A methionine on a loop, flanked by aspartates, is the most distinctive residue of this site. The target is a hemerythrin-like domain-containing protein from Halieaceae, possibly one domain of it, and the binder is a 64-residue minibinder. All structures and binding effects here come from computation, not measurement.

Target: MKRLRRDHRNLNRLFDMLEEQVARYDMDSTIEPDLLLILDIIAYLNDYPRIYHHPLEEEAIALMVERDLGDKSVNDFIHDQHQTLEQATERLSTLFNMIVNDQPVPIEQTQEALDSYLAMSRKHLQTEEERLFPVMEKVLGDAEWQVVASRLPERLDPLFAESPDDAFVELRRRM

Starting binder: MKETISFKELRKDPDFRKFLSKYKKGTVKENKAQLVKEFPEYEGYEWYVTAKGGLHIIPKSEFR

Computed backbone of the complex, before any changes:
Amino acid sequence: MKRLRRDHRNLNRLFDMLEEQVARYDMDSTIEPDLLLILDIIAYLNDYPRIYHHPLEEEAIALMVERDLGDKSVNDFIHDQHQTLEQATERLSTLFNMIVNDQPVPIEQTQEALDSYLAMSRKHLQTEEERLFPVMEKVLGDAEWQVVASRLPERLDPLFAESPDDAFVELRRRM
Amino acid sequence: MKETISFKELRKDPDFRKFLSKYKKGTVKENKAQLVKEFPEYEGYEWYVTAKGGLHIIPKSEFR
Repeated sequence: MKRLRRDHRNLNRLFDMLEEQVARYDMDSTIEPDLLLILDIIAYLNDYPRIYHHPLEEEAIALMVERDLGDKSVNDFIHDQHQTLEQATERLSTLFNMIVNDQPVPIEQTQEALDSYLAMSRKHLQTEEERLFPVMEKVLGDAEWQVVASRLPERLDPLFAESPDDAFVELRRRM
Repeated sequence: MKETISFKELRKDPDFRKFLSKYKKGTVKENKAQLVKEFPEYEGYEWYVTAKGGLHIIPKSEFR
């Protein structure tokens, strides 16, 4: 449970940073948006949640269902939300990679993509924290979490681990 | 005439800075309408996020 809640805190910090940077694409902002920072944030959002955070949640729910402590419909719902979020993150990645490759993107399209992604992501995290995590805390103990961990490849957070991956060193400094 | 202009460059103009001090910041659509009302020469310009220097405006005829 500690890791899932920590991941959510870290993700919310990155959502705030991304929102702040993109808001600098404005008539009156005297502070320049940092496109490289934006790209680094999106690269992390398009990586760690998909390869570990979402699988960790889904394995925990699957174990609950396996032991008659959870509802399969919750598992299907959370899985579906994760797939939708991963697609939205990929779309956001595509837009900003176009920008960095000298393919300008209309501000309306950029703003709509970010706003949709942030609203969806924030609502998803909040729903998990309000409805999923309390149930997991009640029914999964240390032994169950060890079973869940044994079903996943070990993965350090490439940004928030003690030694970040090279790709995220600069982003880590900004945090 | 057909050149892309960044809002960073526009902010160097005292008349543009005066406009910024009085406009009511809102949605992109609302901000565009206010810009064109004050500076009609930018009617028909599109607003783009670019790799260098943030938000730019360009004439529609120049965008691809």

The methionine is the target's Met27, and the binder surrounds it with Phe7, Phe19, Leu20, Tyr23, Asn31, Leu35 and Trp47. Nearby, the binder's first strand runs along the target's Pro104 to Ile107, pairing backbone to backbone. Each mutant is made from and compared with the parent, the best design so far. Changes always refer to binder residues.

## Mutant 1: positions 20 and 51

Proline in place of Leu20, with asparagine in place of Ala51, is predicted to be harmful. Leu20, in the second helix, lies against the target's Met27 and Asp28, whereas proline keeps no stable contact. In a loop, Asn51 retains alanine's contact with the target's Val100 and adds a hydrogen bond to its backbone. Proline, which strains helices, is the likelier culprit, though the changes are not separated.

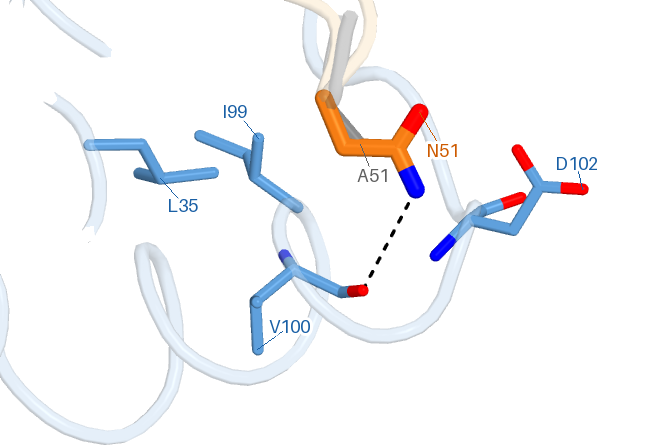
Asparagine in place of Ala51 near the target's Ile99, Val100 and Asp102, with the old side chain gray, the new one orange and target residues blue. Dashes in these pictures mark polar contacts in a single prediction; the description keeps to bonds found in a majority of the models.

## Mutant 2: positions 11 and 54

Glutamine in place of Arg11 and alanine in place of Gly54 are together predicted to be harmless. Gln11, in the first helix, keeps arginine's hydrogen bonds to the backbone of the target's Met27 and Ser29 but leaves Asp28. Ala54 turns a glancing loop contact into a backbone hydrogen bond with the target's Glu32. A neutral donor appears adequate at position 11, but the starting design remains the parent.

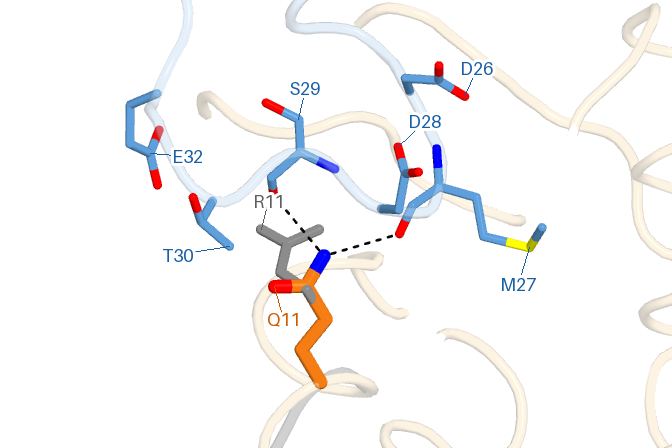
Glutamine in place of Arg11, with the target's Asp26 to Thr30 and Glu32.

## Mutant 3: position 7

Tyrosine in place of Phe7 has a strongly negative predicted effect. Phe7 reaches from the first helix to the target's Met27, and the mutant yields no reliable model of the complex. Only a hydroxyl is added, which suggests that this spot has little room for extra length or polarity.

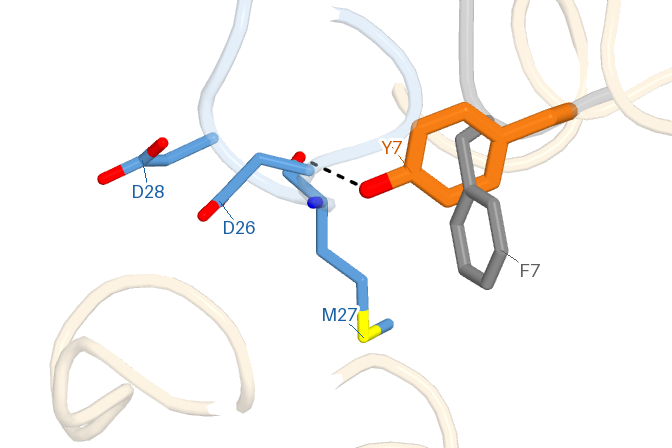
Tyrosine in place of Phe7, with the target's Asp26, Met27 and Asp28.

## Mutant 4: position 23

Lysine in place of Tyr23 is predicted to be harmless. Like tyrosine, it lies along the target's Met27 and Asp28, and a salt bridge to Asp28 replaces the hydrogen bond. Meanwhile the binder's Lys25 loses its salt bridges to the target's Asp26 and Asp28, so one interaction may simply be traded for another. The change is not kept.

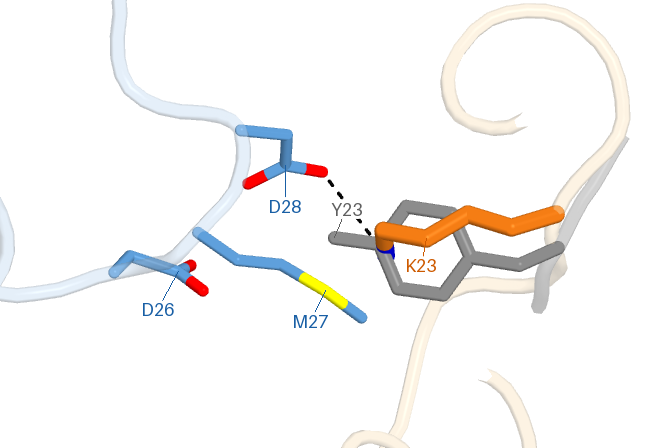
Lysine in place of Tyr23, with the target's Asp26, Met27 and Asp28.

## Mutant 5: position 7

Glutamate in place of Phe7 is predicted to be very harmful. The ring that touches the target's Met27 is gone, and the binder cannot be placed with confidence. A carboxylate is plausibly a poor partner for a nonpolar side chain set between aspartates.

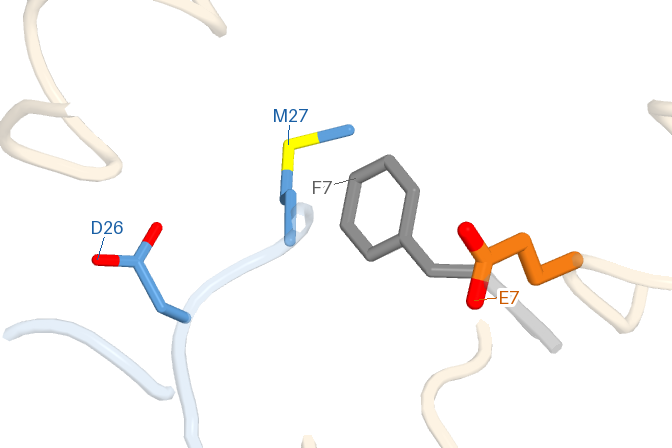
Glutamate in place of Phe7, with the target's Asp26 and Met27.

## Mutant 6: position 47

With glutamine in place of Trp47, the predicted effect is neutral. This strand position loses contact with the target's Met27 but still touches Ile107 and pairs with its backbone. The large indole therefore seems dispensable, perhaps because the backbone does much of the work here. The parent is unchanged.

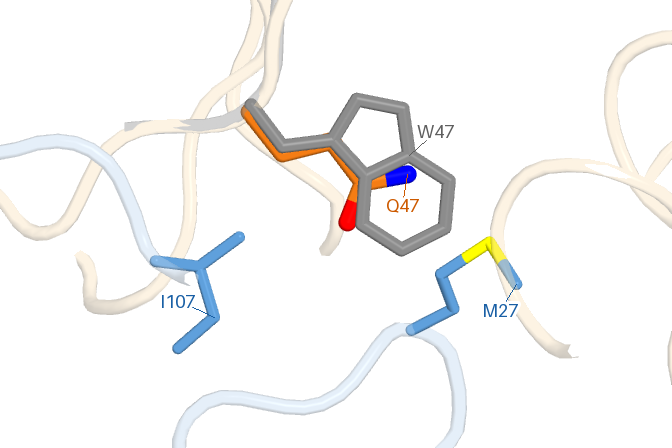
Glutamine in place of Trp47, with the target's Met27 and Ile107.

## Mutant 7: positions 28 and 49

Glutamine in place of Val28, with tyrosine in place of Val49, has a negative predicted effect. In the third helix, Gln28 stays against the target's Ile107 and exchanges Glu108 for Gln111. Val49 sits among the target's Tyr25, Ile99, Ile107 and Thr110, and tyrosine reaches further, to Val22 and Phe96. However, the backbone hydrogen bond to the target's Val105 disappears, and the binder's Tyr48 leaves Val105 and Pro106. The ring may be prying the strand away, although Gln28 could share the blame.

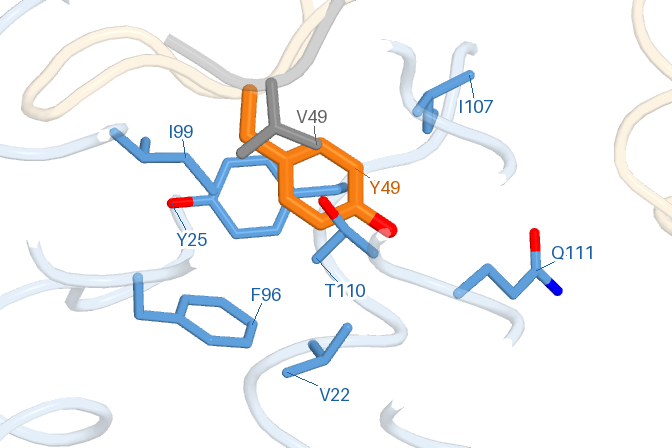
Tyrosine in place of Val49 among the target's Val22, Tyr25, Phe96, Ile99, Ile107 and Thr110.

## Mutant 8: positions 35 and 50

Proline in place of Leu35, with asparagine in place of Thr50, is predicted to be very harmful. In the parent, Leu35 meets the target's Met27 and the loop residue Thr50 rests on Pro104. The mutant has no dependable bound arrangement. Proline could disrupt the third helix as well as remove a nonpolar contact, but its share cannot be isolated.

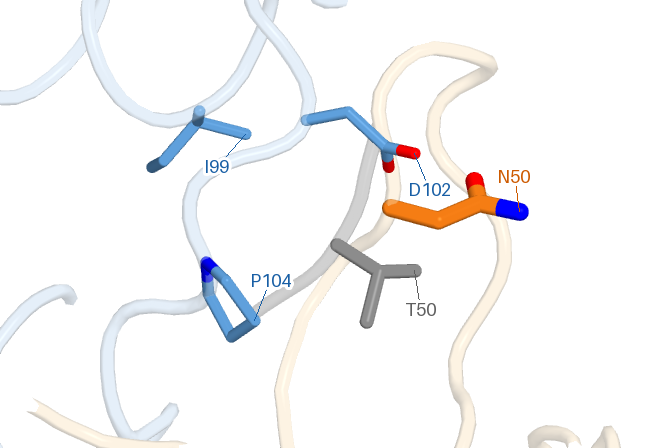
Asparagine in place of Thr50, with the target's Ile99, Asp102 and Pro104.

## Mutant 9: positions 7 and 25

For tyrosine in place of Phe7 and glutamine in place of Lys25, the predicted effect is strongly negative. Glutamine lacks the charge that pairs Lys25 with the target's Asp26 and Asp28, and the modelled complex is too uncertain to read. Tyr7 alone has a similar effect, so little is learned about Lys25.

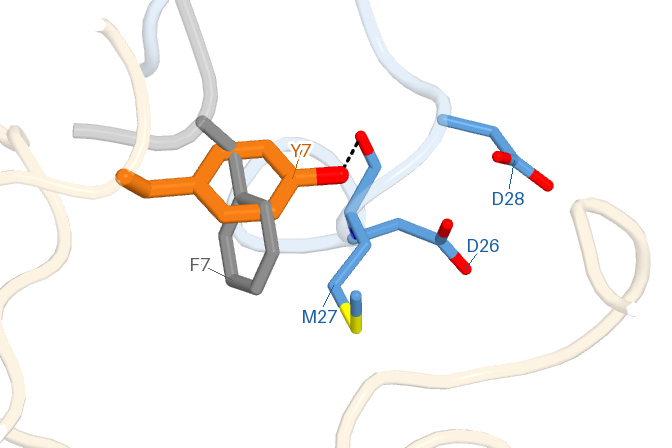
Tyrosine in place of Phe7 beside the target's Asp26 to Asp28.

## Mutant 10: position 20

Tyrosine in place of Leu20 is predicted to be harmful. It preserves the contacts with the target's Met27 and Asp28 and even adds a hydrogen bond to the Met27 backbone, so the contacts do not explain the result. Taken with the proline mutant, it suggests that leucine's size and shape suit this helix position.

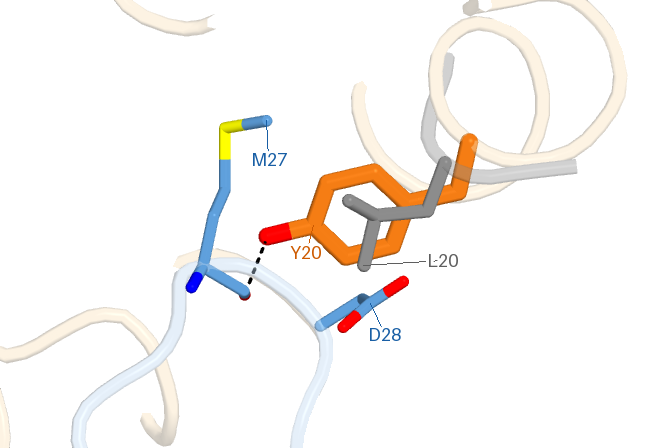
Tyrosine in place of Leu20, with the target's Met27 and Asp28.

## Mutant 11: position 35

Aspartate in place of Leu35 has a strongly negative predicted effect. A short, charged side chain replaces a nonpolar neighbor of the target's Met27, and no trustworthy complex emerges. As with proline here, the damage may involve the binder's own fold as well as the methionine's pocket.

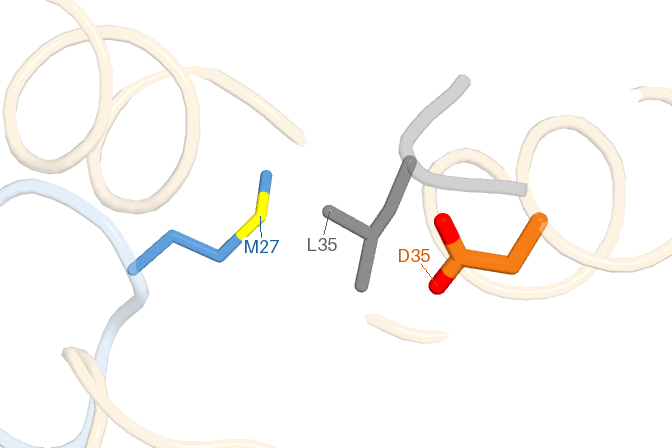
Aspartate in place of Leu35, overlaid on the parent's pose, with the target's Met27.

## Mutant 12: positions 7 and 47

Leucine in place of Phe7, with phenylalanine in place of Trp47, is predicted to be very harmful. Both new residues still touch the target's Met27, and Phe47 keeps its contact and backbone pairing with Ile107. The binder's Tyr23 and Lys25 lose their polar bonds to the target's Asp28, but so they do in the harmless mutant 6. Since position 47 accepts glutamine, suspicion falls on Leu7, which may fit the pocket less well than a ring.

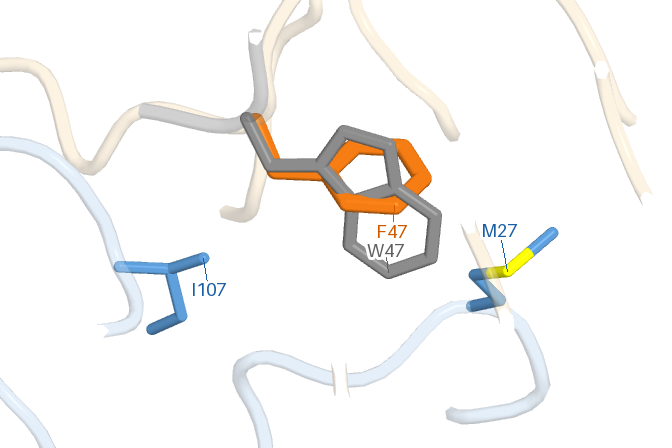
Phenylalanine in place of Trp47, with the target's Met27 and Ile107.

## Mutant 13: position 48

Methionine in place of Tyr48 is predicted to be helpful. Both residues lie on the strand against the target's Pro104, Val105 and Pro106, so no new contact accounts for the gain. A flexible nonpolar chain may settle over the prolines better than a rigid ring. This mutant becomes the parent.

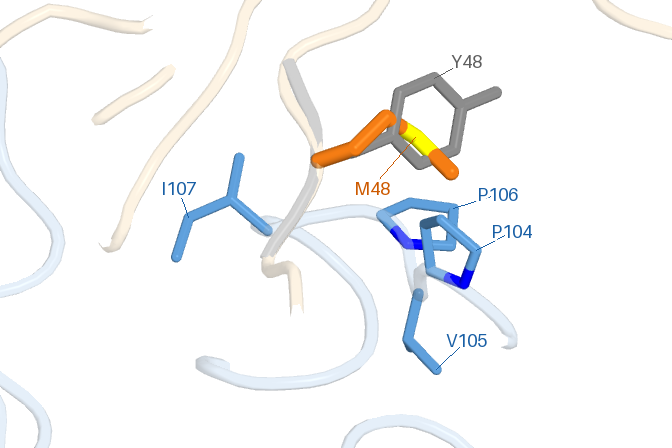
Methionine in place of Tyr48 along the target's Pro104 to Ile107.

## Mutant 14: positions 7 and 55

Tyrosine in place of Phe7, with phenylalanine in place of Leu55, has a strongly negative predicted effect. Tyr7 hydrogen bonds to the backbone of the target's Met27 instead of nestling against the residue. On the second strand, Phe55 keeps leucine's contact with the target's Ile107 but loses Tyr25 and Asp26. Given its earlier behavior, Tyr7 could account for the result alone.

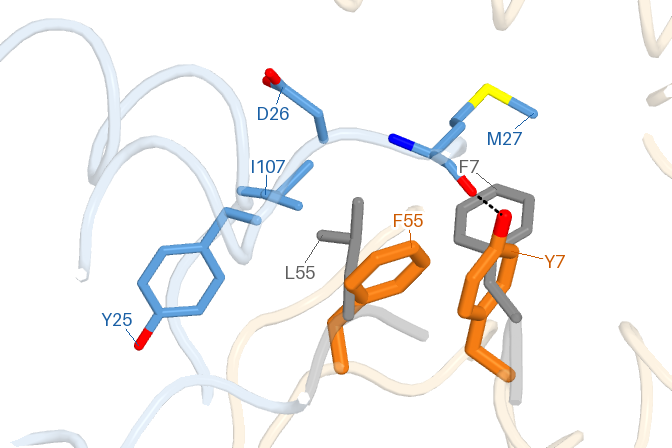
Tyrosine in place of Phe7 and phenylalanine in place of Leu55, with the target's Tyr25, Asp26, Met27 and Ile107.

## Mutant 15: positions 19 and 54

Methionine in place of Phe19 and serine in place of Gly54 are together predicted to be harmless. Met19 maintains the second helix's contact with the target's Met27, which the binder's Phe16 now also touches. Ser54 hydrogen bonds to the target's Glu32 through both backbone and side chain. As with Ala54, bonding to this glutamate comes with no net gain, and neither change is kept.

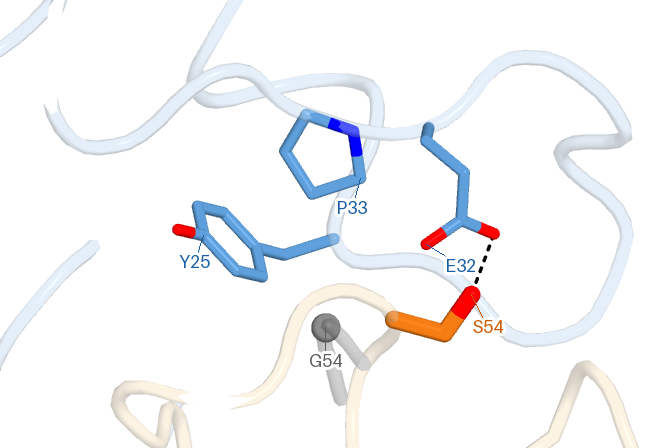
Serine in place of Gly54, with the target's Tyr25, Glu32 and Pro33.

## Mutant 16: positions 49 and 53

With isoleucine in place of Val49 and serine in place of Gly53, the predicted effect is positive. Ile49 keeps valine's contacts with the target's Tyr25, Ile99, Ile107 and Thr110 and, unlike tyrosine, the backbone bond to Val105. Gly53 only grazes the target's Glu32, and Ser53 has no lasting contact. Elsewhere, the binder's Arg11 gains a salt bridge to the target's Glu32 and its Phe16 reaches Met27, while its Lys25 gives up its salt bridges. Isoleucine's extra carbon may fill the pocket better, though serine could contribute by shaping the loop. Both changes are kept.

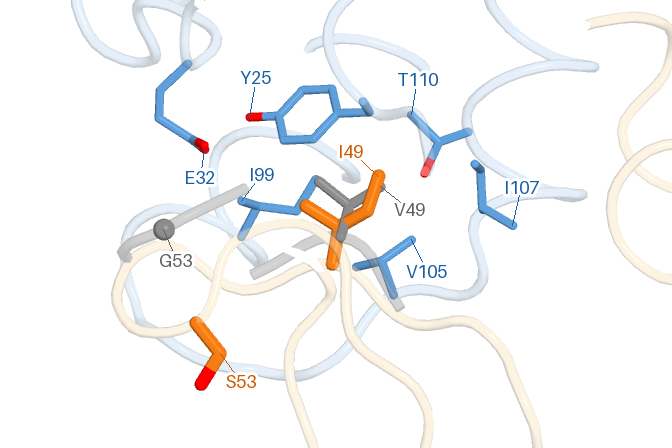
Isoleucine in place of Val49 and serine in place of Gly53, with the target's Tyr25, Glu32, Ile99, Val105, Ile107 and Thr110.

## What the predictions favor

The best design overall is mutant 16, which carries Met48, Ile49 and Ser53. It is predicted to bind better than the starting design, with a confidently modelled interface.

Final binder: MKETISFKELRKDPDFRKFLSKYKKGTVKENKAQLVKEFPEYEGYEWMITAKSGLHIIPKSEFR

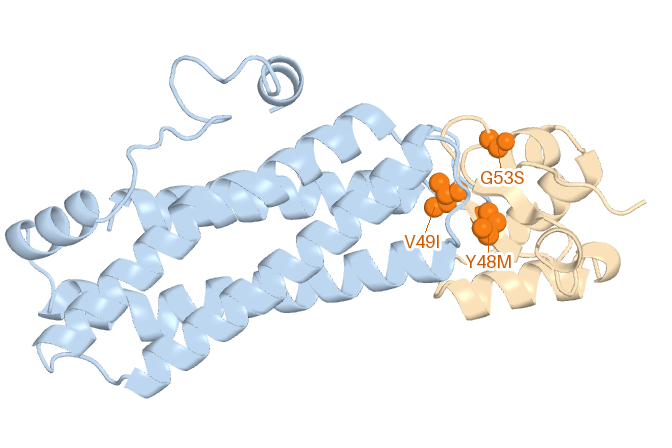
The final complex, with the target pale blue, the binder pale orange and the side chains that differ from the start as orange spheres.

The predictions favor a close, nonpolar pocket around the target's Met27, with phenylalanine at binder position 7 and leucine at 20 and 35. Positions 19 and 47 appear more forgiving. They also favor a binder strand paired with the target's Val105 and Ile107, bearing methionine at 48 over the prolines and a branched aliphatic residue at 49 in the pocket by Tyr25 and Ile99.

Around the target's Asp26, Asp28 and Glu32, the polar contacts seem interchangeable: a hydrogen-bond donor serves at binder position 11, and tyrosine or lysine at 23. The changes to avoid are tyrosine at 7 or 20, acidic residues in the methionine's pocket, and probably helix prolines, leucine at 7 and a large ring at 49. At this site, the predictions reward fit more consistently than added hydrogen bonds.